Mutations in a minibinder designed against a GyrI-like protein

Target, a GyrI-like domain-containing protein from Streptosporangiaceae: MITVEYRQAMVMDLDGAKGVPEWAEDLWELSDRANVTNWFIATANVGIITSEADEWHRIEVTLELWDGEPPADDVLWARGETVELYSSSGKLHMVGPFGNSSGKLIDLREQARNWLVRANVRPGPGARYSDEQPPEGLETYRLQFWPALP

Starting minibinder, 71 residues: SDDDVEEFPSPGGGKIRRLTVTIELELPESDDEIEQIMLDYLAELEREGRPRPYDFFKKRYEEFKRRRAER

A model of the two together, with the target as the first chain:
């Protein structure tokens, strides 16, 4: 297969580039950088999840809006990353590596705001060493958004 | 759509909004299928007035075509 970025899923603001500051990293350059950095990175209006699976699969992503920092609940989740993500419209959806969209969005209910995002990953409910193919639920992700302080 | 978003109370007294989706990180069966997925998304973005991801996915499509032609 000649498409190389099939392991990247994106959380994207519907405005795309139209609402981003001058410092916002180009999506092409962010995608390249995601291959050599942590499994979750972000810039204005986009965050990139890089799956560590070595085969194609489906991932489940839960997006949450919180009023403030969520309680720590690492019983079910591996350690994650907390990064900043600027969102111009506050309307986010998930987009797959070829443009395949989830078709569903979450409204963060604020525009032009910087968010803290805690990203977690865990093995999905179908993750295992059995012979089932294609594997579903190898990875489950959670992204928790709350307003960043000035 | 917003229809799939759940709301419930936060421990801190506000509300939590939650959406769970599935995204496929699967390889389509052929390069023709990949091209069709890319073209379908670009067409959708054209209908929406070429919002920001248009340029990114158009560039990705052009690179896909270039690599395909090299085979």
């Amino acid at each position: 297969m000649i498409t190389v970025e099939y392991r990247q899923a994106m959380v994207m603001d519907l405005d795309g580039a139209k609402g981003v500051p001058e410092w916002a990293e180009d999506l092409w350059e962010l995608s390249d950088r995601a291959n050599v950095t942590n499994w979750f990175i972000a810039t204005a209006n986009v965050g990139i999840i890089t799956s560590e699976a070595d085969e194609w699969h489906r991932i489940e992503v839960t997006l949450e809006l919180w009023d403030g920092e969520p309680p720590a609940d690492d019983v079910l989740w591996a350690r994650g990353e907390t990064v900043e993500l600027y969102s111009s419209s506050g309307k986010l959806h998930m987009v797959g590596p070829f443009g395949n969209s989830s078709g569903k969005l979450i409204d963060l209910r604020e525009q032009a705001r910087n968010w803290l995002v805690r990203a977690n990953v865990r093995p999905g409910p179908g993750a295992r060493y059995s012979d089932e193919q294609p594997p579903e639920g190898l990875e489950t992700y959670r992204l928790q958004f709350w307003p960043a302080l000035p | 759509s917003d229809d799939d978003v759940e709301e419930f109370p936060s421990p801190g007294g506000g509300k939590i909004r939650r959406l769970t989706v599935t995204i496929e990180l699967e390889l389509p069966e052929s390069d023709d299928e990949i091209e069709q997925i890319m073209l379908d998304y670009l067409a959708e973005l054209e209908r929406e007035g070429r919002p920001r991801p248009y340029d990114f996915f158009k560039k990705r499509y052009e690179e896909f075509k270039r690599r395909r032609a090299e085979r």

The site centred on the target strand from His57 to Leu65, which paired backbone to backbone with the binder's second strand. The binder's first helix lay against the target loop around Phe98, and its second helix reached target Met10, Trp28 and Ser31. All structures and effects on binding described here were judged by computation, and none was measured. Each design was made from the running best, initially the starting sequence, and compared with it.

V5E/E26P/I34F ranked about level with the start and was not kept. In the binder loop after the pairing strand, Pro26 settled against target Trp56, Pro97 and Phe98, while Glu5 loosened the valine's contact with target Ile106. Phe34, in the first helix, met target Phe98 as isoleucine had. The nonpolar gain and loss may have cancelled.

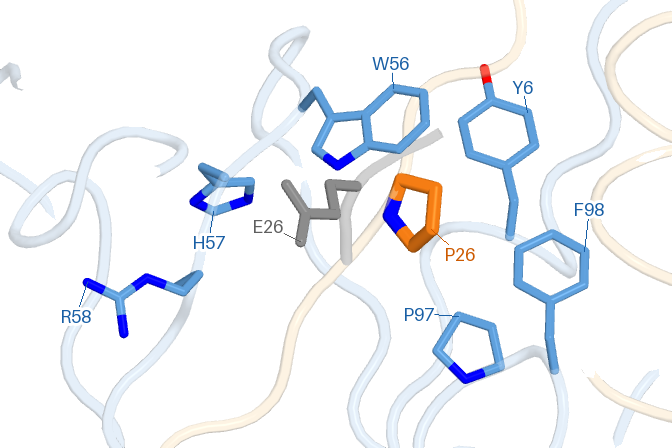
E26P beside target Trp56, Pro97 and Phe98, with the old side chain gray, the new one orange and target residues blue. Each close-up shows one of several predicted models, with close polar atoms joined by dashes; the text follows the consensus of the predictions, so the two can differ.

E24D/L42F/K59R ranked higher and became the running best. On the pairing strand, the shorter Asp24 kept the salt bridge to target Arg58 and the backbone hydrogen bond to target Asn100. Arg59 lay against target Trp28 as lysine had, and binder position 42 made no lasting contact with either side chain. Elsewhere, binder Tyr41 gained a hydrogen bond to target His93 and binder Ile37 reached Asn100. The first helix may have seated better, but no single mutation could be credited.

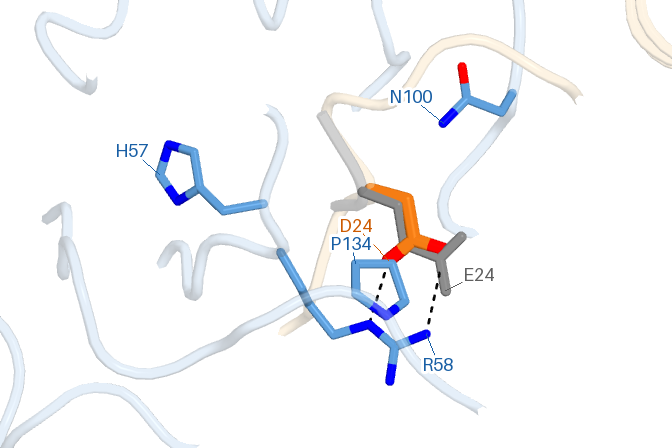
E24D with target Arg58 and Asn100.

D4E/I37K/R52N was predicted to be damaging. Glu4 gained a salt bridge to target Lys104, but Lys37 left target Gly99 and Asn100, and Asn52 gave up a faint contact with target Ala17. The hydrogen bonds from binder Asp24 and Tyr41 also disappeared, suggesting that a charge at position 37 unsettled the fit around the target loop.

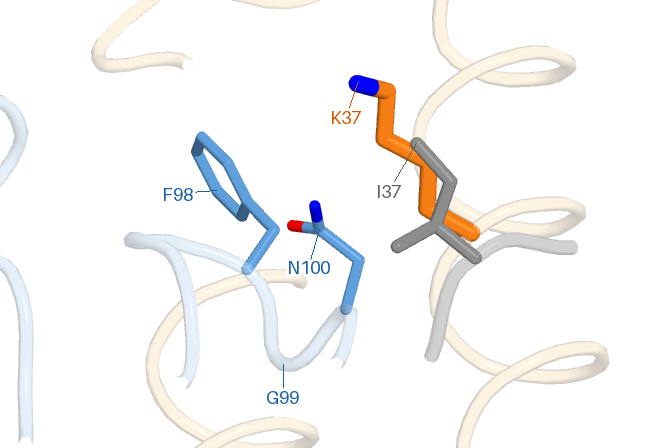
I37K with target Phe98, Gly99 and Asn100.

T22E/D24P/R60Q ranked lower than the running best. On the strand, Glu22 took over the salt bridge to target Arg58 that Pro24 could not make. In the second helix, Arg60 had hydrogen-bonded to target Gln8, Ser31 and the Pro97 backbone, whereas Gln60 merely rested against target Trp28. Losing arginine's reach and multiple donors was a plausible cost, as was placing proline in a strand.

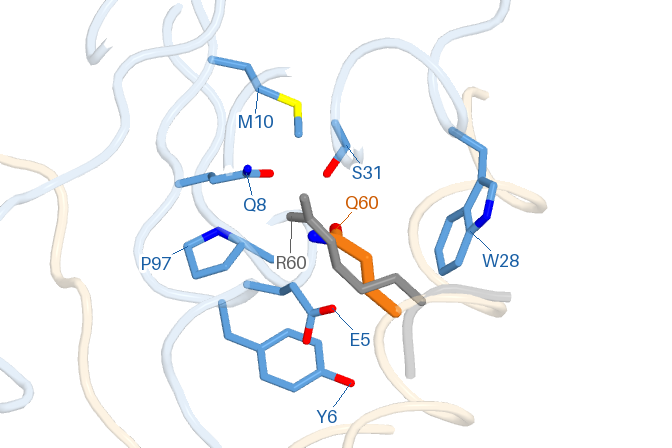
R60Q among target Gln8, Trp28, Ser31 and Pro97.

E26Q/R52K/R59K was predicted to be tolerated, leaving the running best unchanged. Gln26 lay closer to target Trp56 and Pro134, Lys52 made no lasting contact, and Lys59 stayed on target Trp28. Either long, basic side chain seemed adequate beside that aromatic ring.

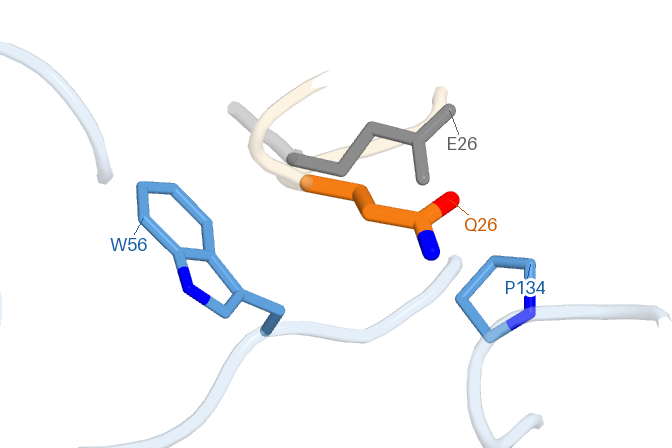
E26Q with target Trp56 and Pro134.

P11V/V21Y/R59F ranked far lower. Strand residue Val21 had fitted among target Met94, Ser102 and Lys104. Tyr21 kept the backbone pairing and added a hydrogen bond to the Lys104 backbone, but binder Ile23 lost target Val95 and Ser102, perhaps displaced by the ring. Val11 also gave up the proline's contact with target Trp66, while Phe59 remained on target Trp28.

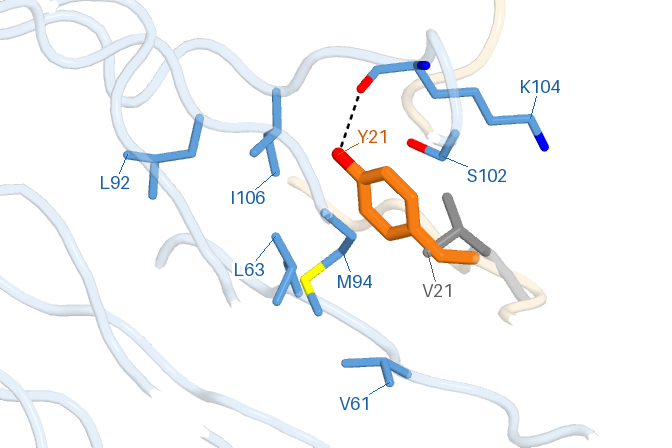
V21Y among target Val61, Met94, Ser102 and Lys104.

R47A/K58V was predicted to be advantageous and was carried forward, joining E24D/L42F/K59R in the running best. Neither position, one in each binder helix, had a lasting target contact before or after, so direct contacts did not explain the gain. Binder Tyr54, in the loop between them, newly lay against target Met12, Gly16 and Ala17, which may reflect an indirect change in the loop's placement.

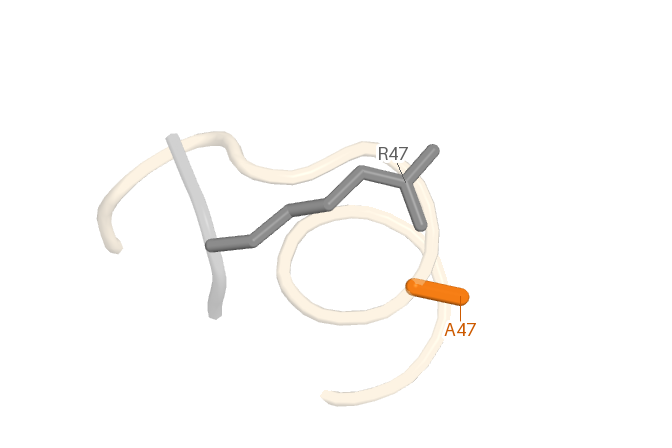
R47A, with the old binder laid onto the new pose and no target residue near enough to draw.

L19Y/M38L/E44D fell far below the new running best. Strand residue Leu19 had nestled against target Lys104, Leu105 and Ile106. Tyr19 kept Ile106 but traded the others for target Leu63 and a hydrogen bond to the Asp107 backbone. In the first helix, Leu38 moved onto target Phe98, while the shorter Asp44 lost the hydrogen bond to target Ser101. Extra bulk at 19 or lost reach at 44 could have been responsible.

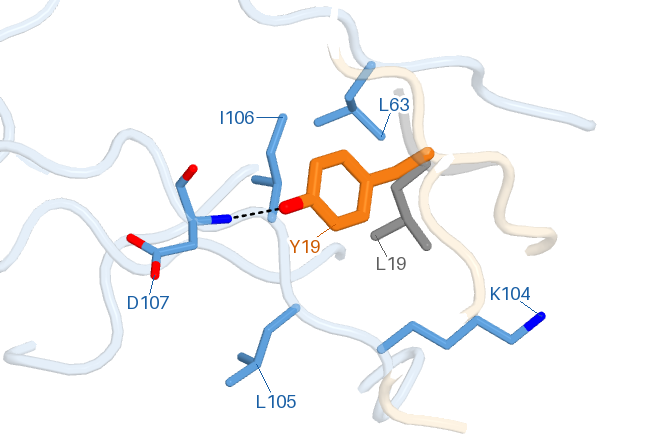
L19Y with target Leu63 and Lys104 to Asp107.

E7Q/R59G was predicted to be strongly damaging. Gln7, in the first strand, lost only a marginal contact with target Arg109. Gly59 had no side chain to cover target Trp28, and binder Arg60 no longer lay against target Glu5. Glycine probably cost both surface contact and helix stability, although it was not tried alone.

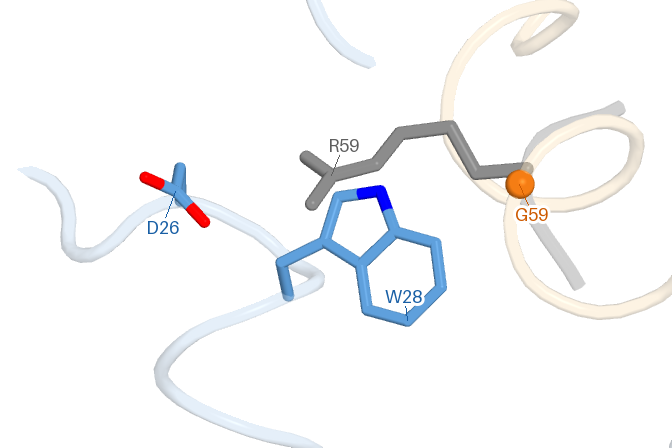
R59G with target Asp26 and Trp28.

With V21S/I37W/R60I, the design ranked far lower. The binder could not be placed reliably, so its new contacts were unknown. The mutations had altered Val21 beside target Met94, Ile37 on the target's Phe98 loop and the hydrogen-bonding Arg60 all at once, and their effects could not be separated.

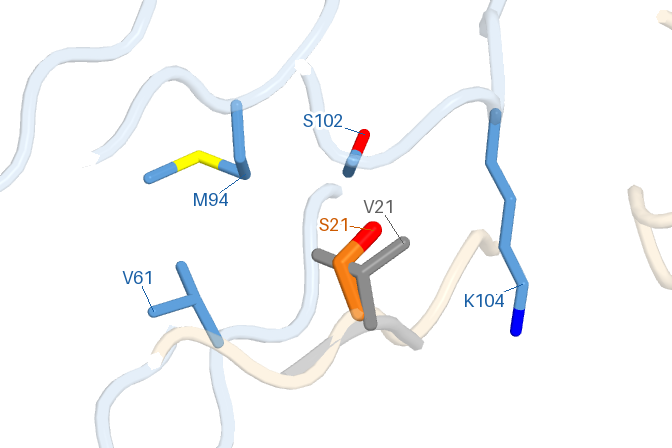
V21S with target Val61, Met94, Ser102 and Lys104.

P28W/R50V carried a large predicted penalty. Both positions lay in binder loops. Pro28 had rested on target Phe98, whereas the bulky Trp28 lay against target Asp131, Gln133 and Pro134, and binder Leu27 lost target Trp56. Val50 gave up arginine's salt bridge to target Asp15. The new surface apparently did not compensate for these losses.

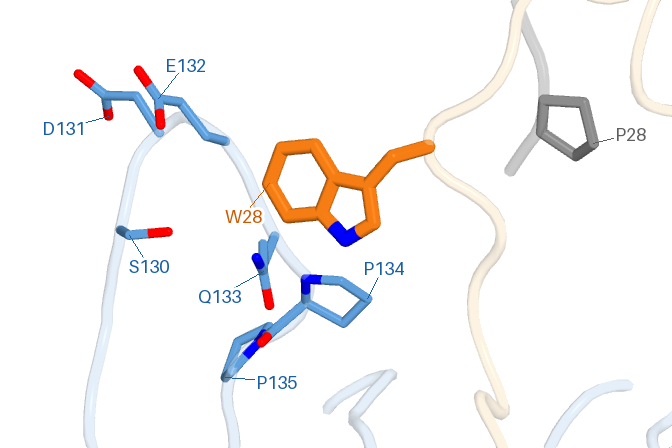
P28W near target Asp131, Gln133 and Pro134, with the old binder laid onto the new pose.

G14R/I34R ranked much lower than the running best. Arg14, at the start of the pairing strand, formed a salt bridge with target Asp67, but Arg34 abandoned target Phe98. Since phenylalanine at 34 had kept that contact in a tolerated design, the loss of a nonpolar partner for Phe98 was the likelier cause.

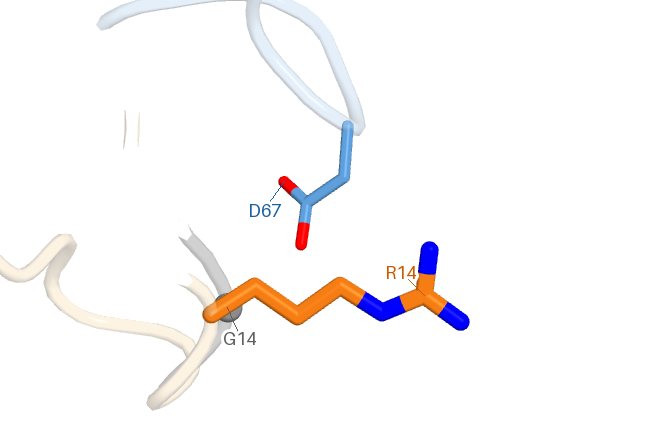
G14R with target Asp67.

L27F/P51L/R67H was predicted to be highly damaging. Loop residue Phe27 kept target Trp56 but exchanged target Phe98 for Tyr6. Leu51 only grazed target Lys18, where proline had sat closely, and His67 in the second helix lost the salt bridge to target Glu5. Any of these losses might have contributed.

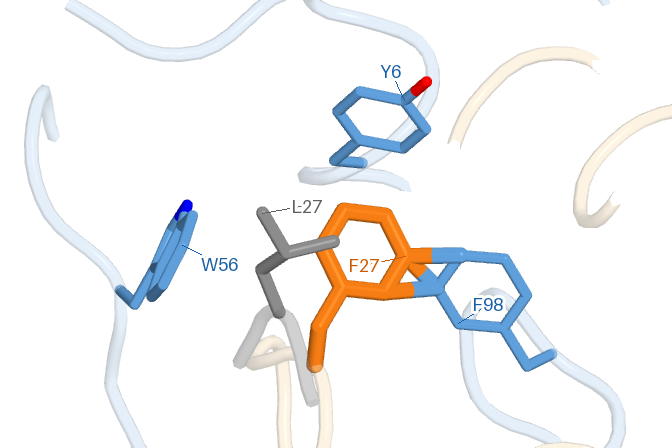
L27F among target Tyr6, Trp56 and Phe98.

D4A/I16L/R17K ranked far lower. Ala4 still touched target Lys104, and Lys17 kept arginine's main contacts. Leu16, however, left target Trp66 for Leu65 and Arg109, and binder Lys15 replaced Arg18 against target Glu64. This end of the pairing strand appeared to have rearranged despite the conservative chemistry, possibly to the design's cost.

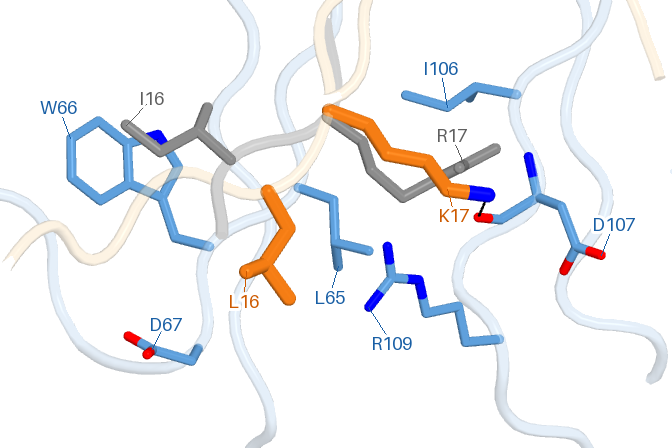
R17K and I16L with target Leu65, Trp66, Asp107 and Arg109.

For I16M/P53M, the prediction was again one of severe damage. Met16 kept target Trp66 and added Glu64, and loop residue Met53 reached target Met12. These local gains did not explain the result. Removing a β-branched strand residue and a rigid proline may have loosened the binder, whose Leu27 and Ile37 lost target Trp56 and Gly99, respectively.

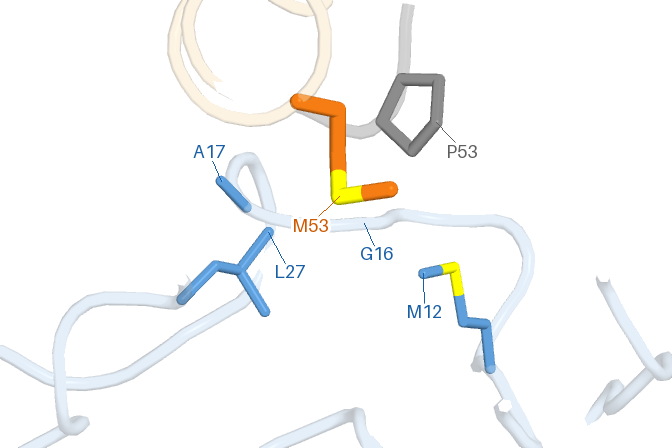
P53M with target Met12, Gly16, Ala17 and Leu27.

R17L/R50N/R60I ranked far below the running best. Leu17 preserved strand pairing but lost a hydrogen bond to the target Asp107 backbone, and Asn50 lost target Leu14 and the Asp15 salt bridge. Ile60 lay on target Trp28 without any of arginine's hydrogen bonds. Every design that replaced Arg60 had ranked lower, consistent with a need for its polar network.

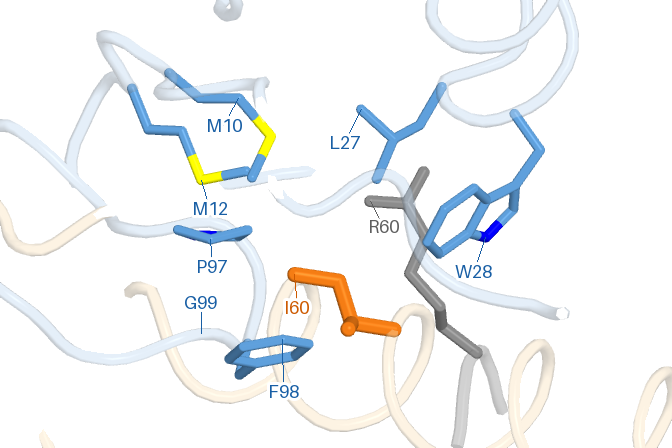
R60I near target Trp28, Pro97 and Phe98, with the old binder laid onto the new pose.

R17M/I34V was predicted to be neutral and was not adopted. Met17 stayed paired with target Leu65 while losing target Asp107 and Arg109, and the smaller Val34 still met target Phe98. Arginine thus seemed dispensable at 17, which pointed toward the accompanying mutations in the Lys17 and Leu17 designs.

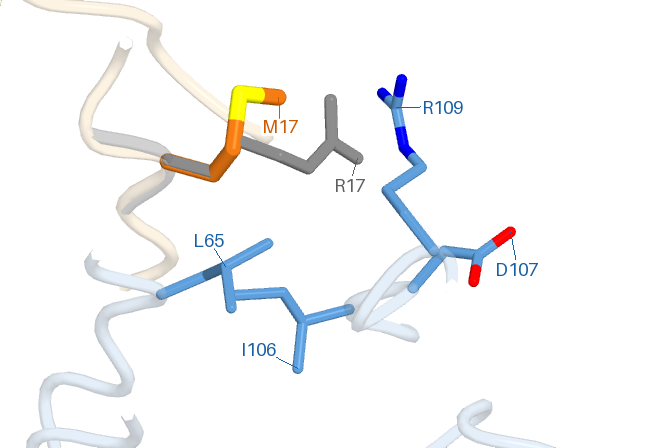
R17M with target Leu65, Ile106, Asp107 and Arg109.

P51R/Y54G/F57I ranked much lower. Arg51 lost target Lys18, and Gly54 vacated most of the patch that tyrosine had covered, including target Met12 and Leu27. In the second helix, Ile57 kept target Val95 and Gly99 but no longer reached Met10, Met12 or Phe98. This broad nonpolar surface probably suited the aromatic rings better.

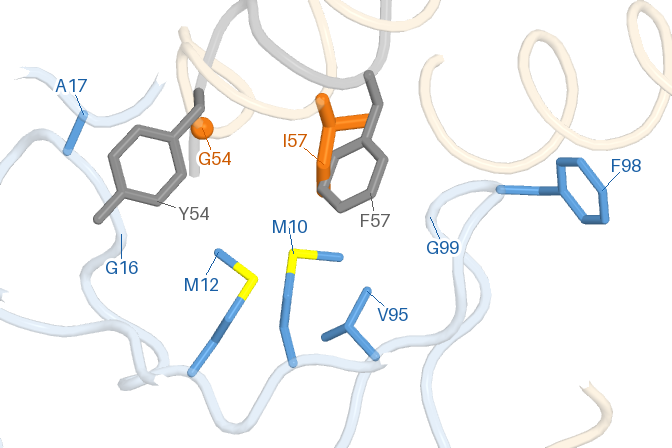
F57I and Y54G with target Met10, Met12, Ala17, Val95 and Phe98.

The best design overall carried E24D/L42F/R47A/K58V/K59R. It ranked far higher than the start, and its interface was predicted with confidence.

Final sequence: SDDDVEEFPSPGGGKIRRLTVTIDLELPESDDEIEQIMLDYFAELEAEGRPRPYDFFVRRYEEFKRRRAER

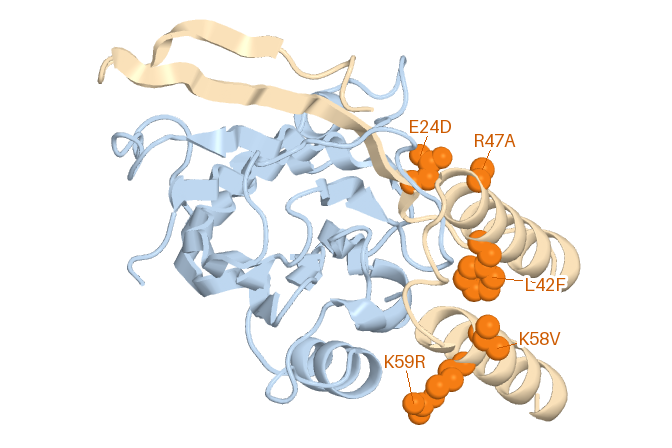
The final complex, with the target pale blue, the binder pale orange and side chains that differ from the start as orange spheres.

The predictions favored a binder strand paired along target His57 to Leu65, with aliphatic side chains at binder positions 19, 21, 23 and 25, isoleucine at 16 and an acid at 24 facing target Arg58. Around the target's Phe98 loop, they favored binder Leu27, Pro28, Ile37, Tyr41 and a nonpolar residue at 34. Binder aromatics at 54, 56 and 57 covered the target's Met10, Met12 and Leu27 surface, and a long basic residue at 59 suited target Trp28. Binder Arg60 supplied hydrogen bonds, while Arg50 and Arg67 paired with target acids. Binder positions 17 and 26 allowed some variation.

Because mutations came in groups, the features to avoid remained inferences: tyrosine at binder position 19 or 21, charge at 34 or 37, glycine at 54 or 59, and replacement of Arg60 or the loop prolines. New salt bridges at the margins did not rescue the predicted binding of designs that gave up established contacts.